Nanobody variants against S-adenosylmethionine decarboxylase proenzyme

Target, S-adenosylmethionine decarboxylase proenzyme: MQAKIWNHSEWIKETQSKKLRQFFDEVLDKCGFHILDVTEHHFKPQGYTCLYLLSESHFAIHTFPEYGKSYIELSSCNMEYYKRFIELIKDL

Starting nanobody, numbered sequentially along the chain: QLQLVESGGGLVQAGGSLRLSCTASGSGYAMGWFRQGPGKEREFVAVIRTIGGSTYYVDSVKGRFTISRDNAKNTLYLQMNSLKSEDTAVYYCAALRLTADGEDYWGKGTRVTVSS

The predicted pose of the binder on its target:
């Protein structure tokens, strides 16, 4: 028996933590993920990390305001929800 | 690519109203309106997120302007009420990209002139 995990990561332009949370809370919900917990940390002098614990999945946001970019990654054992996530964001 | 066509600009008296439209061939992470007044740099006016529909406005237009979107028609609107002479500008529609490597898309603009 082999575990199957689907992974996606990319750089995005948004760096404001509140905007990122508002957007990705909605995206993950629309894909069918159930958000179990969220852990956030604001670094000094700047930068923000947000980790979402999802059912059989996790999602992460790392901001780099000094470069005007953020890094996101999704790791999921649920192929259906993963594919919905990719479809929602691929043309954005 | 993505094509944006603004309409609805014109001459209007101070205190009046005008509604701008932007027909798009698609959408980005967010759709927005920017403006460039005489002798000024282009400035942000309003934006709406494609998913979730959150809106953001520059302070000078809050309470007077409303951004909205009709997803079925791929059309972005800016309702402008209580217009002031300082609102005179060319208004540009934009589709803002989520991906860091993507170029934002811009329309050619529509002129709004507010007379005293």
């Amino acid at each position: 028996m082999q575990a199957k995990i689907w992974n996606h990561s990319e750089w995005i332009k948004e760096t404001q933590s509140k905007k990122l949370r508002q957007f990705f809370d909605e995206v993950l919900d629309k894909c069918g993920f159930h958000i179990l917990d969220v852990t956030e940390h604001h670094f000094k002098p700047q930068g923000y990390t947000c980790l979402y614990l999802l059912s059989e999945s996790h999602f992460a946001i790392h901001t780099f305001p000094e470069y005007g970019k953020s890094y996101i990654e999704l790791s999921s054992c649920n192929m259906e929800y993963y594919k919905r996530f990719i479809e929602l964001i691929k043309d954005l | 690519q993505l094509q944006l066509v603004e309409s609805g600009g014109g001459l209007v008296q101070a205190g009046g109203s005008l509604r701008l439209s932007c027909t798009a061939s698609g959408s980005g992470y967010a759709m927005g309106w920017f403006r460039q007044g005489p002798g000024k740099e282009r400035e942000f006016v309003a934006v709406i997120r494609t998913i979730g529909g959150s809106t953001y406005y520059v302070d000078s237009v809050k309470g007077r302007f409303t951004i909205s979107r009709d997803n079925a028609k791929n059309t972005l609107y800016l309702q402008m009420n209580s217009l002031k002479s300082e609102d005179t500008a060319v208004y540009y529609c934009a589709a803002l990209r989520l991906t860091a490597d993507g170029e934002d898309y811009w329309g050619k603009g529509t002129r709004v002139t507010v007379s005293s």

All structures and binding effects described here were computed, not measured.

Round 1. Y56->F + R97->H was predicted to be strongly detrimental to binding relative to the starting design, which remained the parent sequence. Binder Y56 had rested against target K19 and hydrogen-bonded to target Q22, while binder R97 lay against target L92. Phenylalanine lacks the tyrosine hydroxyl, and histidine is shorter than arginine and mostly uncharged. Either change may have mattered, but the variant could not be placed reliably on the target.

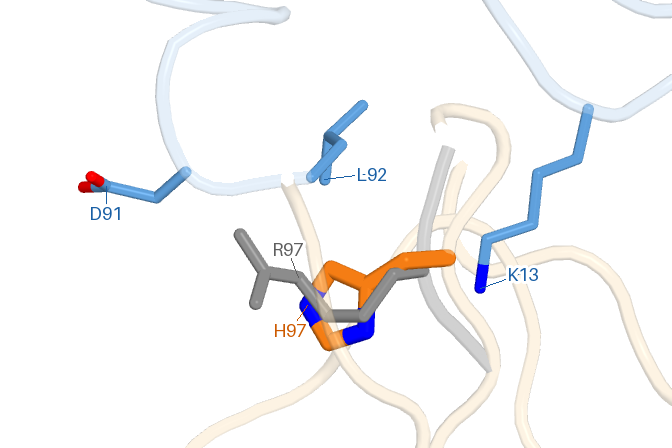
R97->H overlaid on the parent pose near target K13, D91 and L92, with the old side chain gray, the new one orange and target residues blue. In every panel, a dashed line is a polar contact in that particular model; the text goes by what most predictions agree on, which may be fewer bonds.

Round 2. Introducing G28->E + Y29->I into the binder sharply lowered its predicted affinity, and the pair was dropped. In the parent sequence, G28 had only grazed target L92, and Y29 had leaned on target F23. No dependable complex emerged for the variant. Possible causes were the loss of an aromatic pairing and the replacement of a flexible glycine with a charged residue.

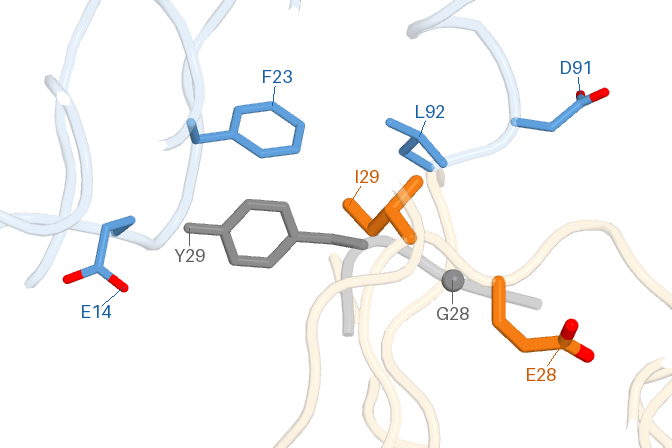
G28->E + Y29->I overlaid on the parent pose, with target E14, F23, D91 and L92.

Round 3. Given R49->K + T99->R, binding was expected to improve, and the variant became the parent sequence. Binder T99 had made only faint contacts, whereas R99 formed a salt bridge with E10 on a target strand. Binder K49 gave up the arginine's contact with target F23 and merely brushed target K19. Elsewhere, binder Y29 gained a hydrogen bond to target E14, and binder I51 and L98 reached target L92 and I89, respectively. The new charge pair was a plausible source of the gain, although neither mutation was tested alone.

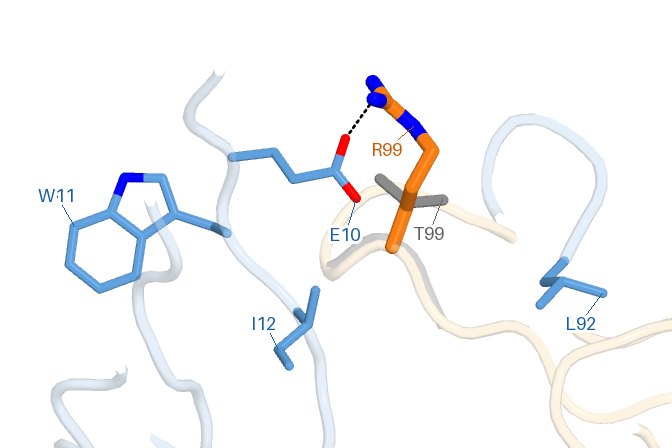
T99->R with target E10, W11, I12 and L92.

Round 4. T50->R + A100->V amounted to a large predicted impairment and was not kept. Binder V100, like alanine, formed a main-chain hydrogen bond with target W11 and sat against W11 and I12. Binder T50 had skimmed target L92, and the much longer arginine made only glancing contact with target L88, D91 and L92. The hydrogen bond from binder Y29 to target E14 disappeared, but these modest changes did not explain the size of the drop.

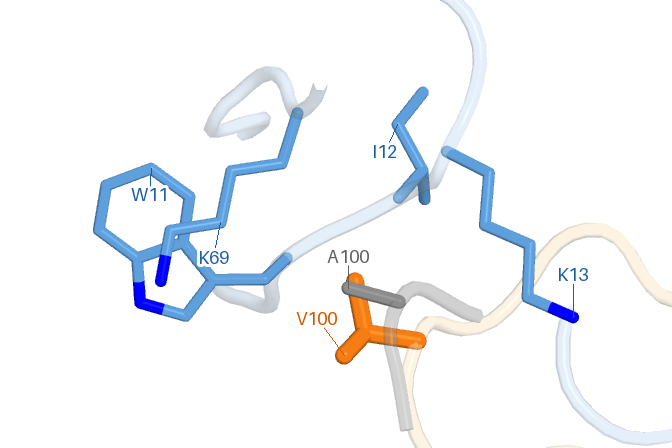
A100->V with target W11, I12, K13 and K69.

Round 5. The mutant S54->R + G102->E was classified computationally as affinity-enhancing and became the parent sequence. Binder S54 had scarcely reached Q22 on a target helix, while the longer R54 lay against it and formed a hydrogen bond. Binder E102 retained the glycine's backbone hydrogen bond to target K13. In addition, binder T50 settled against target L92, binder R97 hydrogen-bonded to the backbone of target D91, and binder A100 met target K69. The benefit may therefore have been spread across the interface.

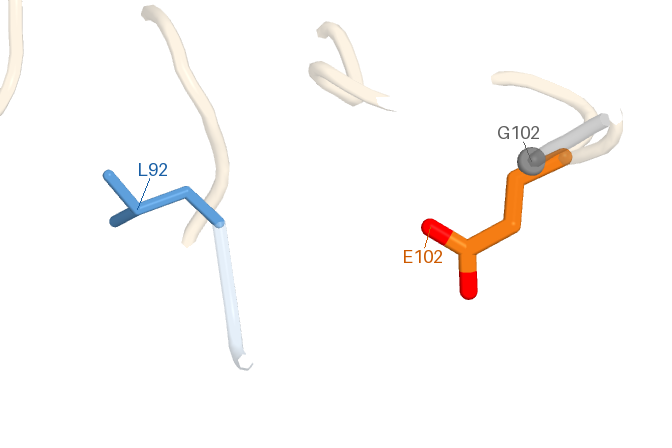
G102->E with target L92.

Round 6. G28->D + T50->V was predicted to be detrimental to binding relative to the parent sequence, which was retained. Binder D28 stayed as marginal to target D91 and L92 as glycine had been. Valine resembles threonine in size but lacks its hydroxyl, and binder V50 no longer held against target L92. Binder Y29 also lost its packing against target E14, and binder L98 lost contact with target I89 and a main-chain hydrogen bond with target L92, suggesting that the loops had shifted.

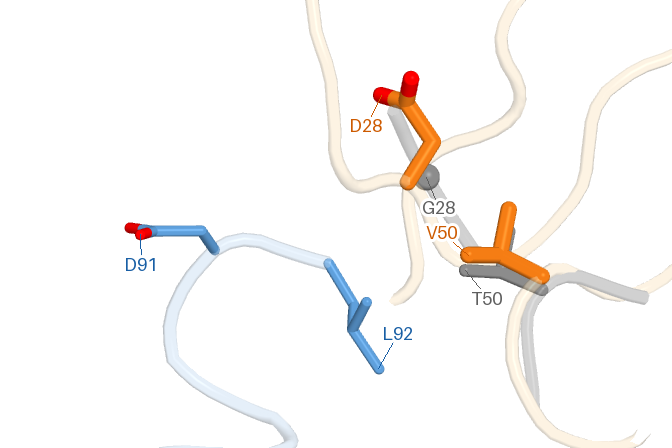
G28->D + T50->V with target D91 and L92.

Round 7. Introducing I51->W + R54->N greatly reduced the computed affinity, and the variant was set aside. Binder I51 had nestled among target F23, E26, V27, K30, L88 and L92, a largely helical surface. Tryptophan lost F23 and L92, perhaps because its broad ring could not fit where the branched side chain had. The shorter binder N54 lost the hydrogen bond to target Q22, and binder Y29 parted from target E14. A new backbone hydrogen bond from binder R97 to target K13 evidently did not compensate.

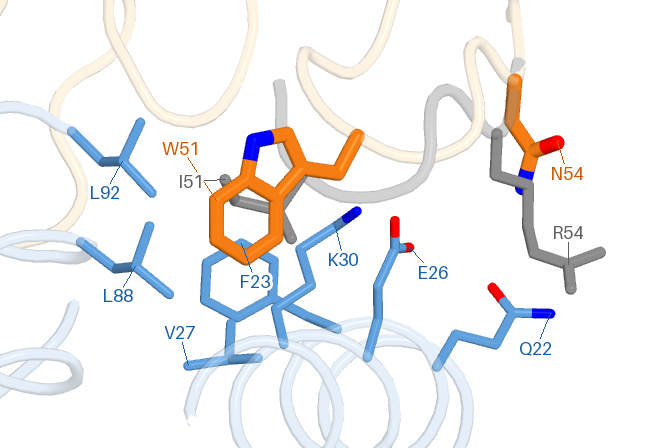
I51->W + R54->N with target Q22, F23, E26, V27, K30, L88 and L92.

Round 8. With G28->A + E102->G, binding was expected to diminish, so the parent sequence stood. Binder A28 remained at the fringe of target D91 and L92, and G102 kept the backbone hydrogen bond to target K13. The differences lay elsewhere: binder Y29 packed against target L92 instead of E14, binder T50 left target L92, and binder R97 lost its bond to target D91. Removing one glycine and adding another may have altered the loop conformations.

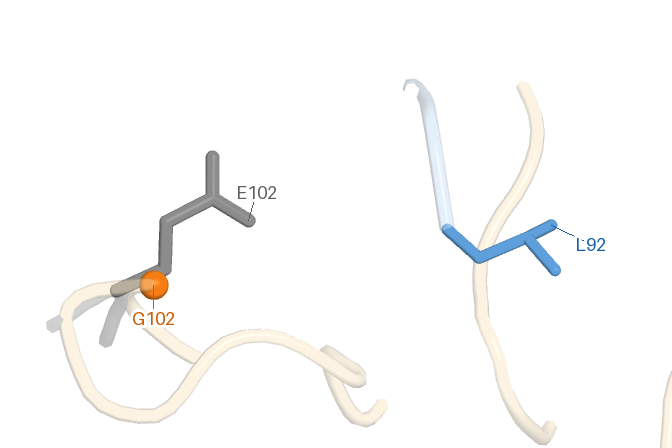
E102->G with target L92.

Round 9. For G28->E + R54->Y, the prediction was a severe impairment, and neither mutation was carried forward. Binder Y54 still lay against target Q22 but lacked the arginine's hydrogen bond, and binder E28 gained no firm contact. Binder Y29 and T50 also disengaged from target E14 and L92, respectively. G28->E had likewise fared poorly in round 2, which cast suspicion on it without isolating its effect.

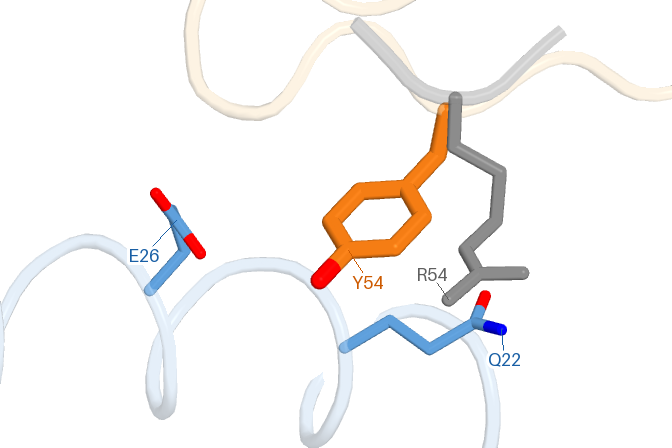
R54->Y with target Q22 and E26.

Round 10. The mutant R97->K + R99->T was classified as strongly affinity-reducing in the prediction and was discarded. Binder R97 had bonded to the backbone of target D91 and rested on L92, while binder R99 had paired with target E10. Lysine keeps the charge but not the forked hydrogen-bonding group of arginine, and threonine cannot form a salt bridge. Because the variant's placement was uncertain, these explanations rested on the parent structure alone.

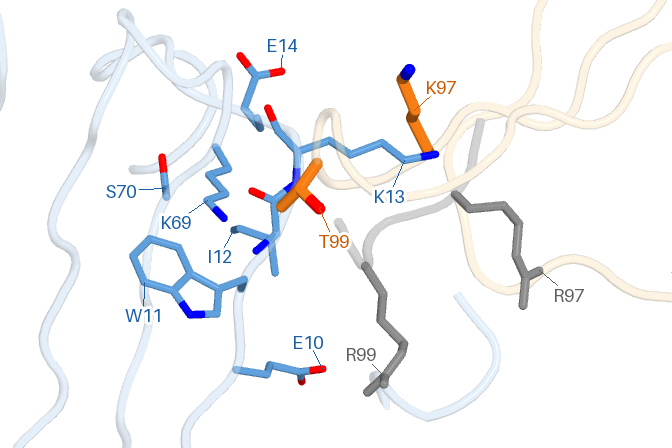
R97->K + R99->T overlaid on the parent pose, with target E10 through E14, K69 and S70.

Round 11. Relative to the parent sequence, Y29->T + R97->G was modelled as highly detrimental to binding and was not adopted. Binder Y29 had spanned target E14 and F23, hydrogen-bonding to the former. Threonine was probably too short to do the same, and glycine removed the side chain that had engaged target D91 and L92. No trustworthy bound arrangement was obtained.

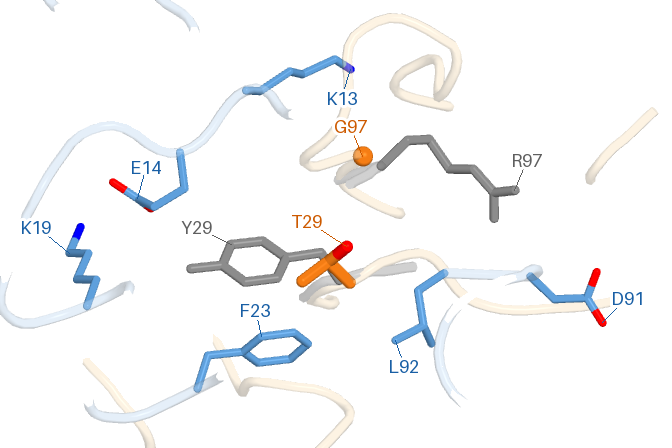
Y29->T + R97->G overlaid on the parent pose, with target K13, E14, K19, F23, D91 and L92.

Round 12. Introducing R97->V + A100->I lowered the predicted affinity, leaving the parent sequence unchanged. Binder V97 lost the hydrogen bond to target D91 and only brushed K13 and L92. Binder I100 preserved the alanine's contacts and added target K13. Binder Y29 exchanged target E14 for L92, and binder L98 lost target I89. The direct losses pointed toward position 97, although an indirect cost of bulk at position 100 remained possible.

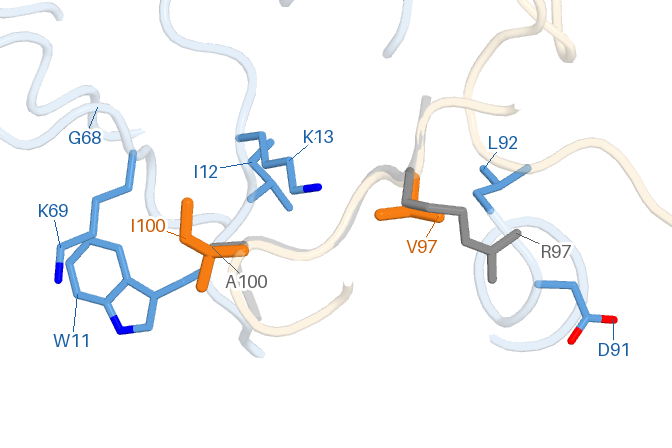
R97->V + A100->I with target W11, I12, K13, G68, K69, D91 and L92.

Round 13. Given G28->K + R99->Q, much weaker binding was expected, and the pair was rejected. Binder G28 had hardly touched the target, whereas R99 had formed the salt bridge with target E10. Glutamine can donate hydrogen bonds but offers that carboxylate no opposite charge. With no reliable structure for the variant, a penalty from lysine at position 28 could not be excluded.

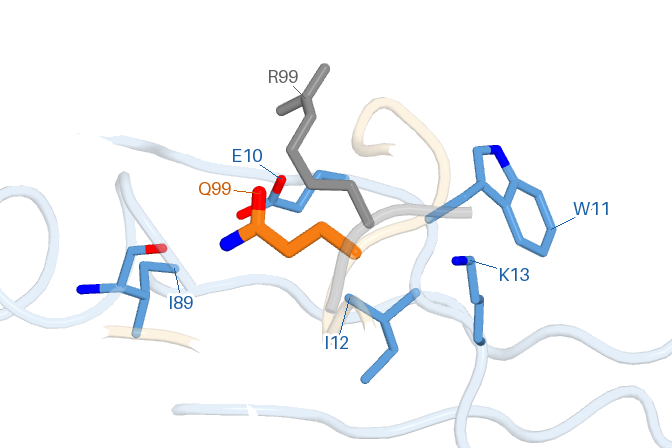
R99->Q overlaid on the parent pose, with target E10, W11, I12, K13 and I89.

Round 14. G28->A + R99->S registered as a major predicted impairment and was not retained. Serine has neither the reach nor the charge with which binder R99 had engaged target E10, and the variant's position on the target was unresolved. G28->A had accompanied a milder decline from the same parent sequence in round 8, suggesting that loss of the arginine contributed here.

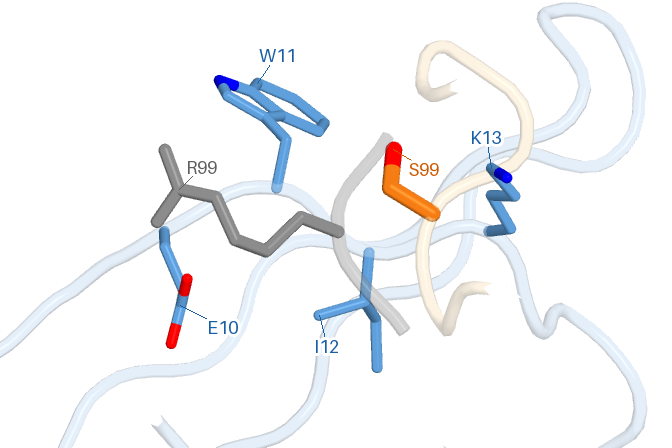
R99->S overlaid on the parent pose, with target E10, W11, I12 and K13.

Round 15. The computed classification of Y29->V + G52->E was affinity-enhancing, and this mutant became the parent sequence. Binder V29 relinquished target E14 but kept F23 and added L92, nonpolar partners suited to valine. Binder G52 had only grazed target E26 and K30, whereas E52 lay along target Q22 and F23 and hydrogen-bonded to the F23 backbone. Binder L98 also picked up target F23, while binder R54 ceased packing against target Q22. Fuller coverage of F23 may have outweighed the losses, though the two mutations' contributions could not be separated.

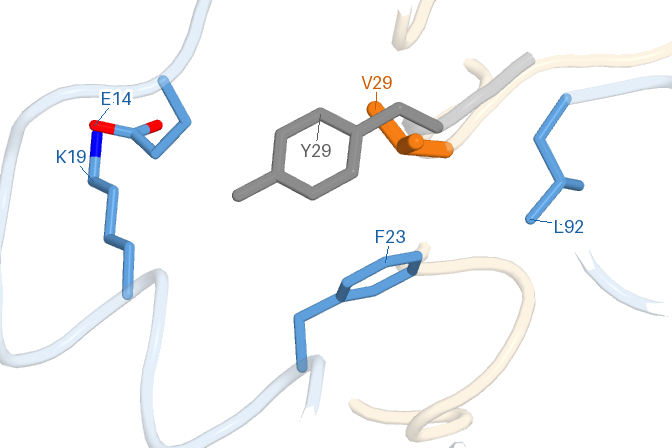
Y29->V with target E14, K19, F23 and L92.

Round 16. V29->M + R99->N was predicted to be markedly detrimental relative to the parent sequence and was not kept. Binder M29 touched target F23 and L92, as valine had. Binder R99 had formed the salt bridge with target E10, lain against K90 and bonded to the backbones of I89 and K90, but the short, neutral asparagine managed only a hydrogen bond to E10. Binder E52 lost its packing against target Q22 and its bond to F23, and binder R97 switched its hydrogen bond from target D91 to L92. Loss of the arginine was the likelier cause.

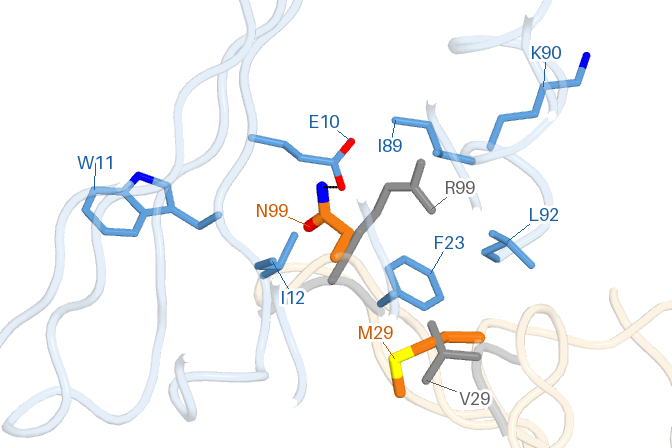
V29->M + R99->N with target E10, W11, I12, F23, I89, K90 and L92.

The best design overall came from round 15 and was predicted to bind far better than the starting nanobody. It carried Y29->V + R49->K + G52->E + S54->R + T99->R + G102->E.

Final sequence: QLQLVESGGGLVQAGGSLRLSCTASGSGVAMGWFRQGPGKEREFVAVIKTIEGRTYYVDSVKGRFTISRDNAKNTLYLQMNSLKSEDTAVYYCAALRLRADEEDYWGKGTRVTVSS

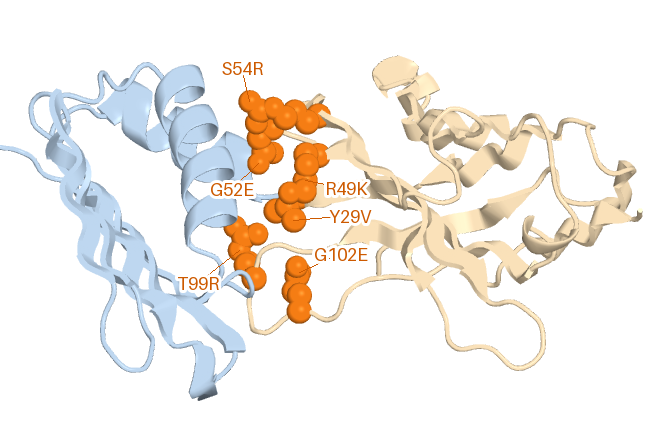
The final complex, with the target pale blue, the binder pale orange and side chains that differ from the start as orange spheres.

The predictions favored a binder that covered the target's nonpolar surface around F23 and L92 with medium-sized aliphatic side chains: V29, I51 and L98. At the rim, binder T50 met target L92, and binder E52 reached the helix at target Q22 and F23. Along the target strand, binder L98, A100 and E102 used their backbones to hydrogen-bond to target W11 or K13, and alanine sufficed at position 100. Long or charged side chains completed the interface: binder R99 paired with target E10 and reached the backbones of I89 and K90, binder R97 bonded to the target D91 backbone, and the unvaried binder D104 paired with target K13.

The predictions disfavored every variant that replaced binder R97, R99, G28 or T50, exchanged R54 for asparagine or tyrosine, or enlarged I51 or A100. Because mutations always came in pairs, these preferences remained inferences. Binder position 29 showed the need for caution, since valine appeared in an improved design while the similar isoleucine and threonine appeared in much poorer ones, each with a different partner mutation.